# Shaping a nanobody against a plasmid stabilization protein

The target was a small plasmid stabilization protein from Actinomycetes. The site lay across a strand near its N-terminus and the neighbouring helices, where hydrophobic side chains sat among polar and mostly acidic ones.

Target sequence: MSYSVLFRHNAERDAERAQDWYSLHAPEQVDRFTDDLAATITSIRQSPYAFRVLRRDARRAALRIFPYLVWYRIHDELQVIEVLAVVHQRQEHERLQSHLD

Starting nanobody (VHH) sequence: QVQLVESGGGSVQAGGSLRLSCAASGNTYSISDMGWFRQGPGKEREGVASIHRKLGSLYYTDSVKGRFTISQDNAKNTIYLQMNSLKPEDTAMYFCAGKAKPLDFRLGEEDFDYWGRGTQVTVSS

A model of the two together, with the target as the first chain:
Amino acid sequence: MSYSVLFRHNAERDAERAQDWYSLHAPEQVDRFTDDLAATITSIRQSPYAFRVLRRDARRAALRIFPYLVWYRIHDELQVIEVLAVVHQRQEHERLQSHLD
Amino acid sequence: QVQLVESGGGSVQAGGSLRLSCAASGNTYSISDMGWFRQGPGKEREGVASIHRKLGSLYYTDSVKGRFTISQDNAKNTIYLQMNSLKPEDTAMYFCAGKAKPLDFRLGEEDFDYWGRGTQVTVSS
Repeated sequence: MSYSVLFRHNAERDAERAQDWYSLHAPEQVDRFTDDLAATITSIRQSPYAFRVLRRDARRAALRIFPYLVWYRIHDELQVIEVLAVVHQRQEHERLQSHLD
Repeated sequence: QVQLVESGGGSVQAGGSLRLSCAASGNTYSISDMGWFRQGPGKEREGVASIHRKLGSLYYTDSVKGRFTISQDNAKNTIYLQMNSLKPEDTAMYFCAGKAKPLDFRLGEEDFDYWGRGTQVTVSS
């Protein structure tokens, strides 16, 4: 039994923005970024509680290769992982002010 | 290079169920999203359900929520659409579609790159 994944609208924009940046500046990295993100989501789905709560009810997982963080929330009754944000490590504070609520 | 082949269409009475399958072949690594569109008589083609094969995110159009379930079997490069509680309004040609772009959350007809030939679903009252 695995959790399904829902991206919050802002998190969709985050992921697209990251892809667009790589498409422009390092196009060969786009597939690698996507695979790293997907692998991170898979890890979250397999062990949702492995990452501790860091703010309110949100948890954070880092991508293995790329300097990005996935913030997520668990909805146990619905069996859903809600992805709240996909942010670059250097921009985390600025981005989090609007995404976790 | 990518072929999508639908199966499982047919005729059923209202309240019945059907399960559609879409098998992908060729360069399937390039397919990020797969989903179902439908076109009823005299209507424009509309999105029904989709799934991101790597991320696992799901979409359903409102008229099918609670009745239709999309799923995948990545070992077979196949997605399914379980259609329950069918209504005459669900009568349509159902098309499997796939996307090449890995992170594109738009789900319009123009955002899908690969298309199957379609399978007819007819629901009689």

All structures and binding effects described here came from computational prediction, and none was measured in a laboratory. Residues are numbered sequentially along each chain, without an antibody numbering scheme. Each step made one or more substitutions in the parent, meaning the best nanobody so far, and was judged against it.

## The CDR3 loop against the helices

In step 1, introducing Lys101Arg gave looser predicted binding. The binder's lysine, in CDR3, had only grazed target Gln19, and the arginine variant could not be placed reliably on the target. Both side chains carry a positive charge, and so light a contact did not explain the loss. Lysine stayed.

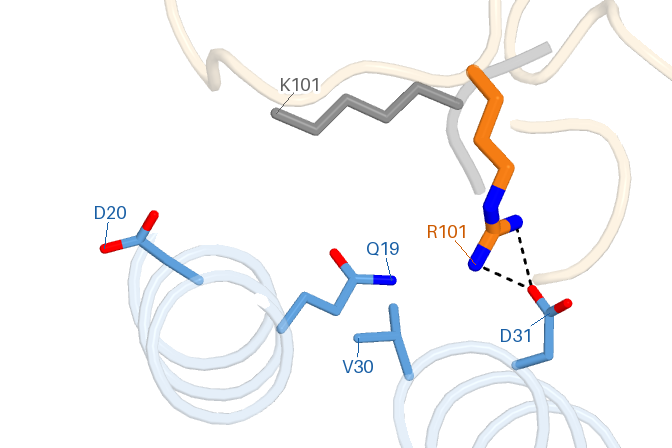
Lys101Arg near target Gln19, Asp20, Val30 and Asp31, with the old side chain in gray, the new one in orange and target residues in blue. Only one of the repeated predictions is pictured each time, with dashes for its possible hydrogen bonds; a bond that most other predictions lack is treated as absent in the text.

In step 2, the Phe105Asn variant's affinity was estimated to be lower than the parent's. The phenylalanine had rested against target Phe7, Glu12, Ala15 and Glu16, while its backbone formed a hydrogen bond to that same Glu16. The variant had no dependable binding geometry and was dropped. A small polar amide probably could not replace the broad surface of an aromatic ring.

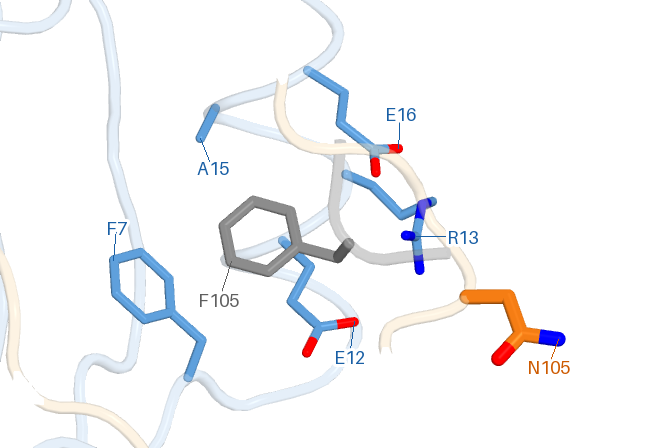
Phe105Asn laid onto the parent's pose, beside target Phe7, Glu12, Ala15 and Glu16.

## CDR2 and CDR3 around the hydrophobic patch

The step 3 variant, Leu55Met + Leu58Ile + Pro102Gln + Arg106Leu, was predicted to be affinity-lowering. In the parent, CDR2's Leu55 had nestled against target Phe7, Leu37 and Ala38, and CDR3's Pro102 against target Thr34. Binder Leu58 had only brushed target Ser4 and Val5, as binder Arg106 had target Glu16. No convincing complex emerged, and the parent was kept. The greater flexibility of methionine and glutamine may have loosened the fit, though no single substitution could be blamed.

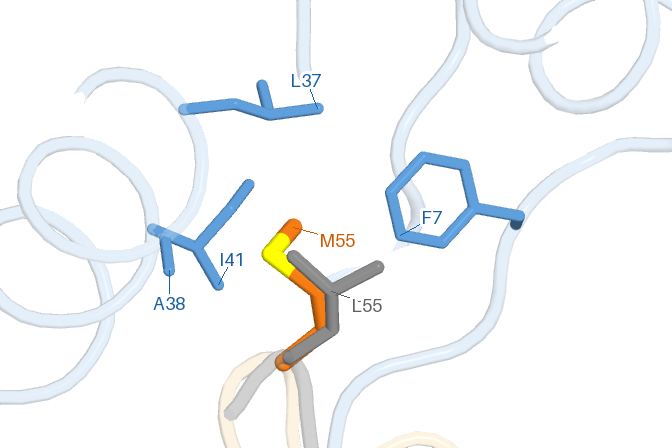
Leu55Met laid onto the parent's pose, beside target Phe7, Leu37, Ala38 and Ile41.

When step 4 introduced Leu55Tyr + Ser57Gly + Leu58Asn + Arg106Lys, the prediction was looser binding. Tyrosine put a larger, partly polar side chain where leucine had met the hydrophobic patch, and glycine removed the side chain from a residue lying against target Phe7. The other two positions had made only glancing contacts. Disturbed CDR2 packing was a plausible cause, but the variant's placement was too uncertain to tell, and it was set aside.

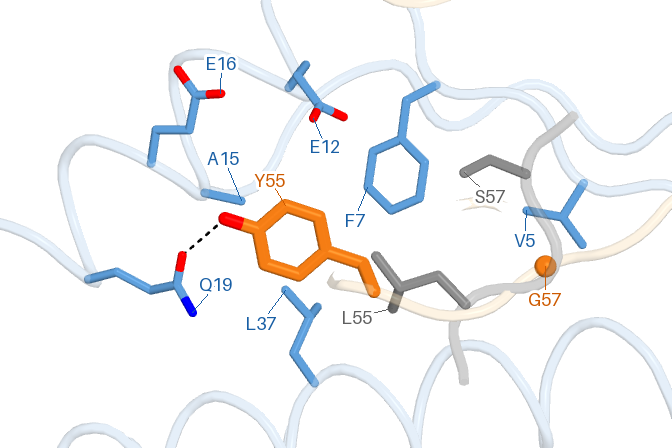
Leu55Tyr + Ser57Gly, with target residues including Val5, Phe7 and Leu37.

In step 5, the affinity of Ser57Ala + Asp104His + Arg106Gly + Gly108Thr was estimated to be higher than the parent's. The binder's Ala57 kept the contact with target Phe7, offering the ring a nonpolar methyl group. Binder His104 only skimmed target Glu16, where aspartate had placed a like charge, and binder Gly106 and Thr108 made no lasting contact.

Meanwhile, the binder's unchanged Tyr59 gained packing and a hydrogen bond with target Glu12, suggesting that the loops had settled differently. The gain could not be assigned to any one substitution, and all four passed into the new parent.

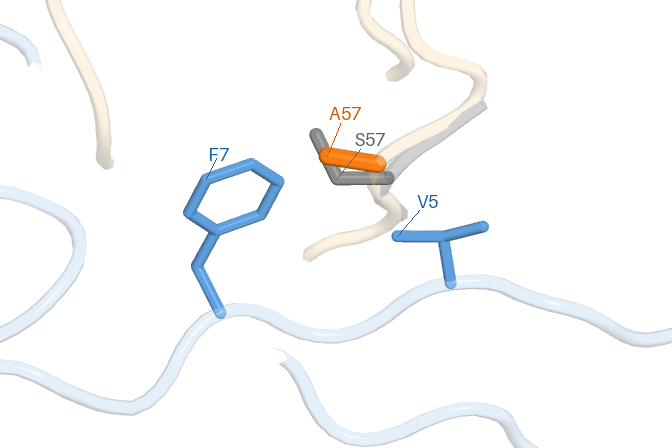
Ser57Ala beside target Val5 and Phe7.

The step 6 variant, Gly56Ser + Tyr59Asn + Leu103Met + Phe105Tyr, was predicted to be strongly affinity-lowering. The binder's Leu103 had sat among target Ala15, Gln19, Phe33, Thr34 and Leu37, with a backbone hydrogen bond to that glutamine. The variant also replaced the tyrosine bonded to target Glu12, added a hydroxyl to the binder's Phe105 ring, and enlarged a glycine lying near target Val5 and Arg45. It yielded no trustworthy complex and was discarded, perhaps because several close fits were disturbed at once.

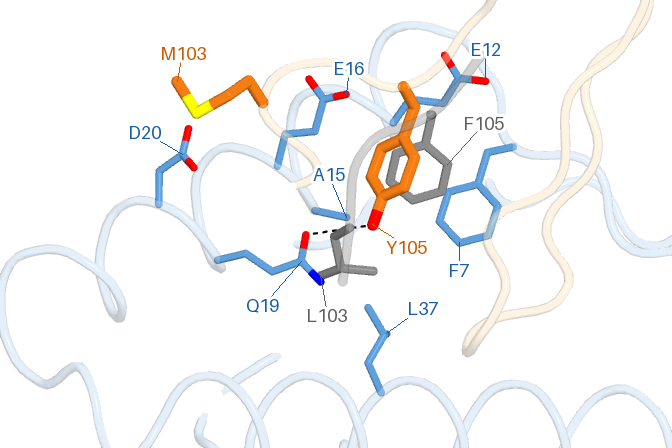
Leu103Met + Phe105Tyr, with target residues including Phe7, Ala15, Gln19 and Leu37.

## The acidic edge and the neighbouring patch

Introducing Lys101Arg into the current parent in step 7 led to looser modelled binding. Here the lysine had lain along target Gln19 and formed a salt bridge with target Asp20, whereas arginine held no steady contact. Losing those interactions probably explained the result, since keeping a charge does not guarantee keeping its partner. Lysine was retained.

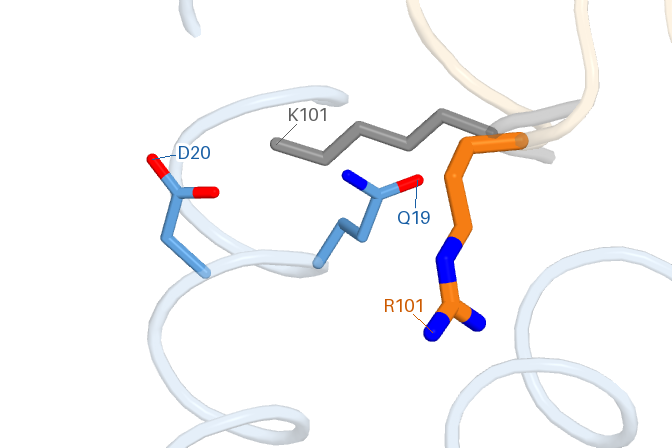
Lys101Arg with target Gln19 and Asp20.

In step 8, the Leu55Phe variant's affinity was estimated to be far below the parent's. Leucine had fitted against target Phe7, Leu37 and Ala38, but with phenylalanine the nanobody found no reliable position. Both residues are hydrophobic, so this lone substitution suggested that the patch also selected for size and shape. That reading agreed with the earlier methionine and tyrosine variants, and leucine stayed.

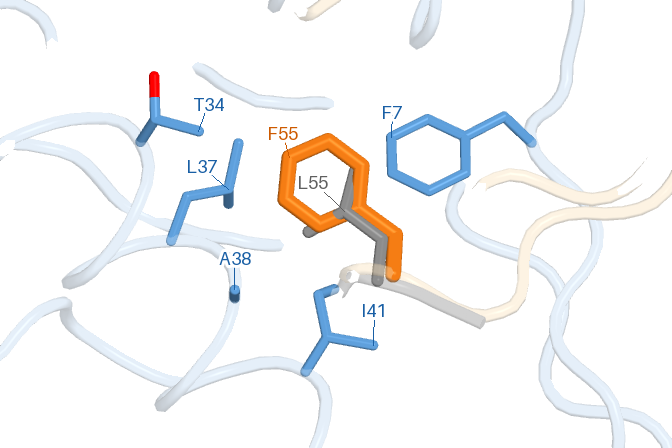
Leu55Phe with target Phe7, Thr34, Leu37, Ala38 and Ile41.

The step 9 variant, His104Asp, was predicted to be affinity-enhancing. It exchanged histidine's faint contact with target Glu16 for the original negative charge near that glutamate. Like charges ordinarily repel, so the contacts did not explain the gain. The reversal did imply that step 5 had succeeded through its other substitutions, despite the histidine. This variant became the parent.

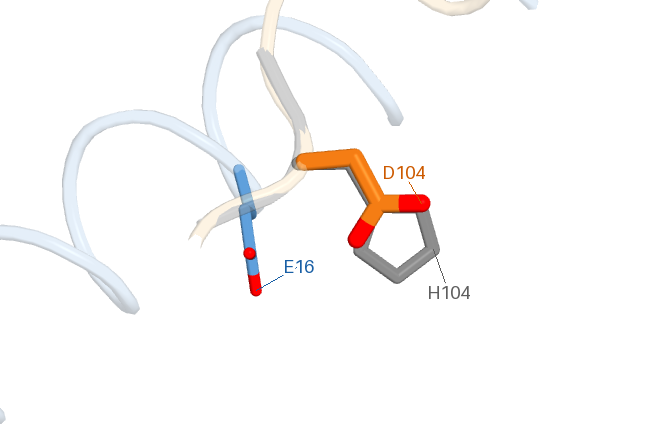
His104Asp beside target Glu16.

When step 10 introduced Lys101Arg into this parent, predicted binding held steady. Arginine preserved the salt bridge with target Asp20 but lacked lysine's packing against target Gln19. The surviving charge pair may have been why the substitution cost less than in step 7. With nothing gained, the parent stood.

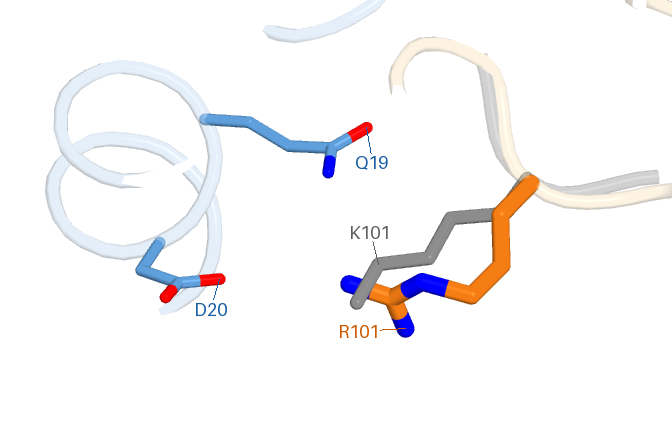
Lys101Arg near target Gln19 and Asp20.

## CDR1 and the flanks of CDR3

In step 11, the Thr28Val variant's affinity was estimated to be close to the parent's. This CDR1 substitution traded a hydroxyl for a methyl group while keeping the branched shape. Neither residue engaged the target consistently, which fitted the neutral result, and valine was not adopted.

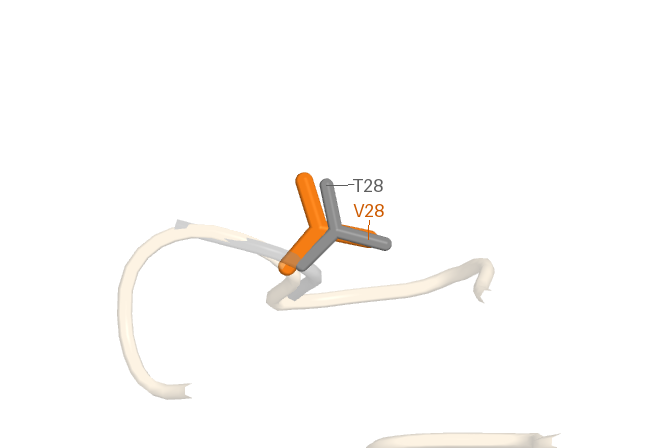
Thr28Val, with no target residue close enough to be drawn.

The step 12 variant, Ala100Lys, was predicted to be affinity-preserving. Although this position adjoined the binding stretch of CDR3, neither alanine nor lysine made a stable contact with the target. An extra positive charge without a partner apparently offered little, and the parent was kept.

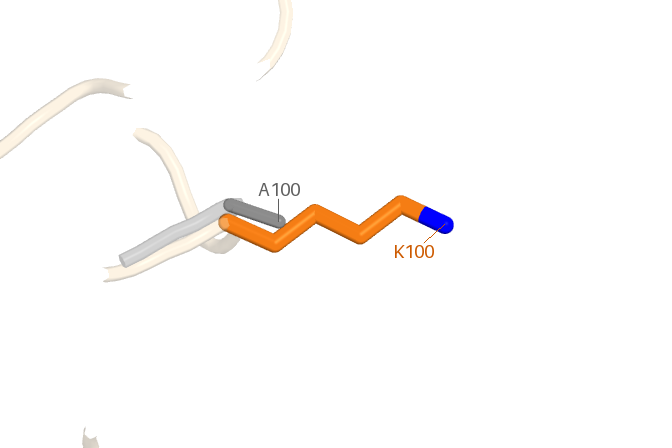
Ala100Lys, with no target residue near enough to show.

Introducing Tyr29Arg + Ala100Lys + Lys101Arg + Asp111Ser in step 13 produced tighter predicted binding. The binder's Arg101 now both lay against target Gln19 and paired with target Asp20, as lysine had. The other three positions had no steady contact before or after, so direct contacts left the improvement unexplained.

Together the substitutions made the nanobody more positive, which may have suited the acidic site. However, Ala100Lys and Lys101Arg had each been neutral in the same parent, and the other two were not tested alone. All four were carried forward.

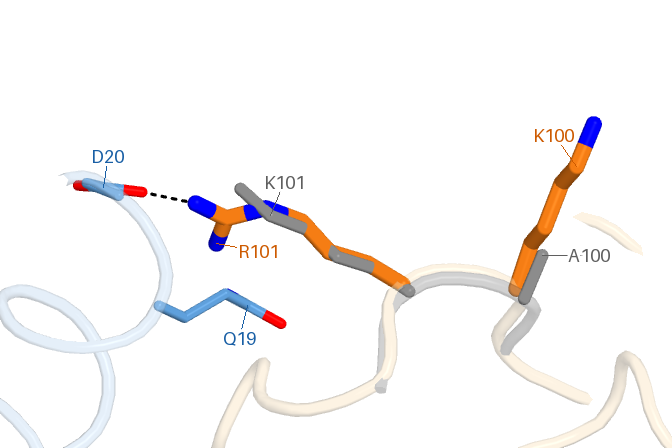
Ala100Lys + Lys101Arg with target Gln19 and Asp20.

## The loops across the strand and helices

In step 14, the affinity of Lys54Phe + Leu58Val + Tyr59Phe + Phe105Ile was estimated to be much lower than the parent's. The binder lost the charge that Lys54 had paired with target Asp35, the tyrosine hydroxyl available to target Glu12, and the ring that had met target Phe7 and Ala15. Binder Leu58 had shared a backbone hydrogen bond with target Val5, which valine could in principle keep. No reliable complex was obtained, plausibly because polar contacts and packing suffered together, and the variant was dropped.

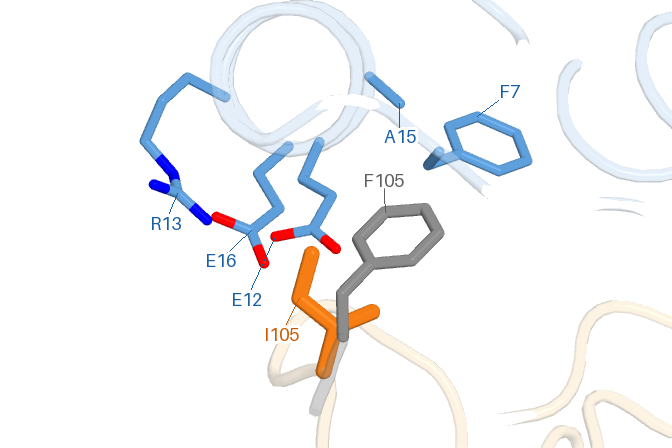
Phe105Ile laid onto the parent's pose, beside target Phe7, Glu12, Ala15 and Glu16.

The step 15 variant, Leu55Phe + Gly56Leu + Tyr59Phe + Leu103Val, was predicted to be sharply affinity-lowering. Leu55Phe had already been costly alone and might have sufficed. The other substitutions added bulk near target Val5 and Arg45, removed the hydroxyl facing target Glu12, and shortened the side chain reaching target Ala15 and Phe33. Their roles could not be separated, and the variant's position on the target remained unresolved. The parent stayed.

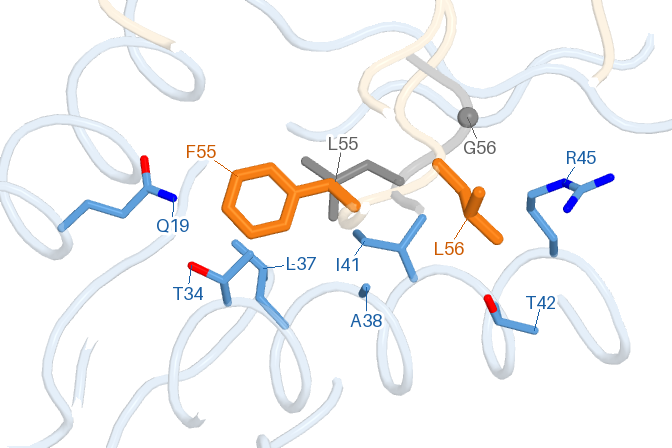
Leu55Phe + Gly56Leu, with target residues including Leu37, Ala38, Ile41 and Arg45.

When step 16 introduced Pro102Asn, modelled binding became far looser. Proline had rested on target Val30 and Thr34, whereas asparagine only grazed target Gln19. The binder's neighbouring Arg101 also left target Gln19 and Asp20 for packing and a salt bridge with target Asp31. Proline's ring restricts the backbone, so it probably supplied loop shape as well as nonpolar contact. The new salt bridge did not compensate, and proline was retained.

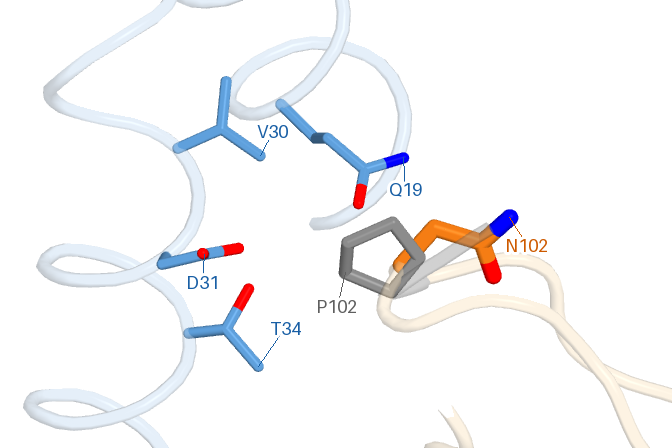
Pro102Asn with target Gln19, Val30, Asp31 and Thr34.

In step 17, the affinity of Leu58Ile + Pro102Phe + Leu103Trp + Phe105Arg was estimated to fall far short of the parent's. Large aromatic groups replaced the proline and leucine that had fitted around target Thr34, and a charged side chain replaced the ring beside target Phe7. Isoleucine added branching next to the backbone that had bonded to target Val5. Crowding and a poorly placed charge were plausible causes, but there was no credible complex to inspect, and the variant was discarded.

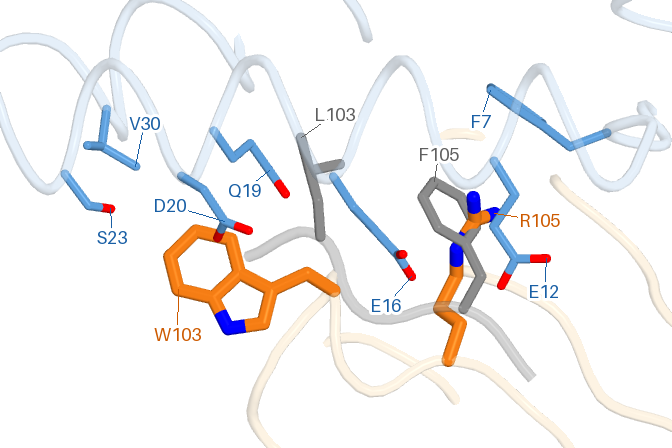
Leu103Trp + Phe105Arg, with target residues including Phe7, Glu12, Glu16, Gln19 and Val30.

## The interface as a whole

The best design was the one from step 13, which had a confidently modelled interface and was predicted to bind far better than the starting nanobody. It carried Tyr29Arg + Ser57Ala + Ala100Lys + Lys101Arg + Arg106Gly + Gly108Thr + Asp111Ser.

Final nanobody sequence: QVQLVESGGGSVQAGGSLRLSCAASGNTRSISDMGWFRQGPGKEREGVASIHRKLGALYYTDSVKGRFTISQDNAKNTIYLQMNSLKPEDTAMYFCAGKKRPLDFGLTEESFDYWGRGTQVTVSS

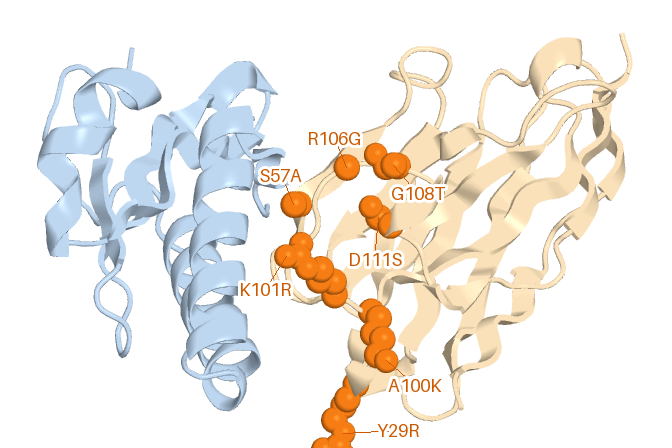
The final complex, with the target in pale blue, the binder in pale orange and side chains that differ from the start as orange spheres.

In the binder's CDR3, the predictions favored a closely fitted hydrophobic set: rigid Pro102 on target Val30 and Thr34, aliphatic Leu103 between the helices, and aromatic Phe105 beside target Phe7 and Ala15. Backbone hydrogen bonds to target Gln19 and Glu16 accompanied that packing. A positive residue at binder position 101 paired with target Asp20, although arginine's suitability depended on the surrounding sequence. Aspartate was preferred to histidine at binder position 104, despite the acid nearby.

In CDR2, the favored design placed Leu55 on the target's Phe7, Leu37 and Ala38 patch, with the binder's small Ala57 alongside. Binder Lys54 offered a positive charge to target Asp35, binder Leu58 a backbone hydrogen bond to target Val5, and binder Tyr59 packing and a hydrogen bond to target Glu12. Of these CDR2 positions, only 55 was tested alone.

The clearest substitutions to avoid were phenylalanine at binder position 55 and asparagine at 102 or 105, and every variant that altered 55, 102, 103 or 105 lost predicted affinity. Overall, the predictions favored keeping those hydrophobic residues intact while adjusting the positions around them, possibly with more positive charge on the binder's periphery.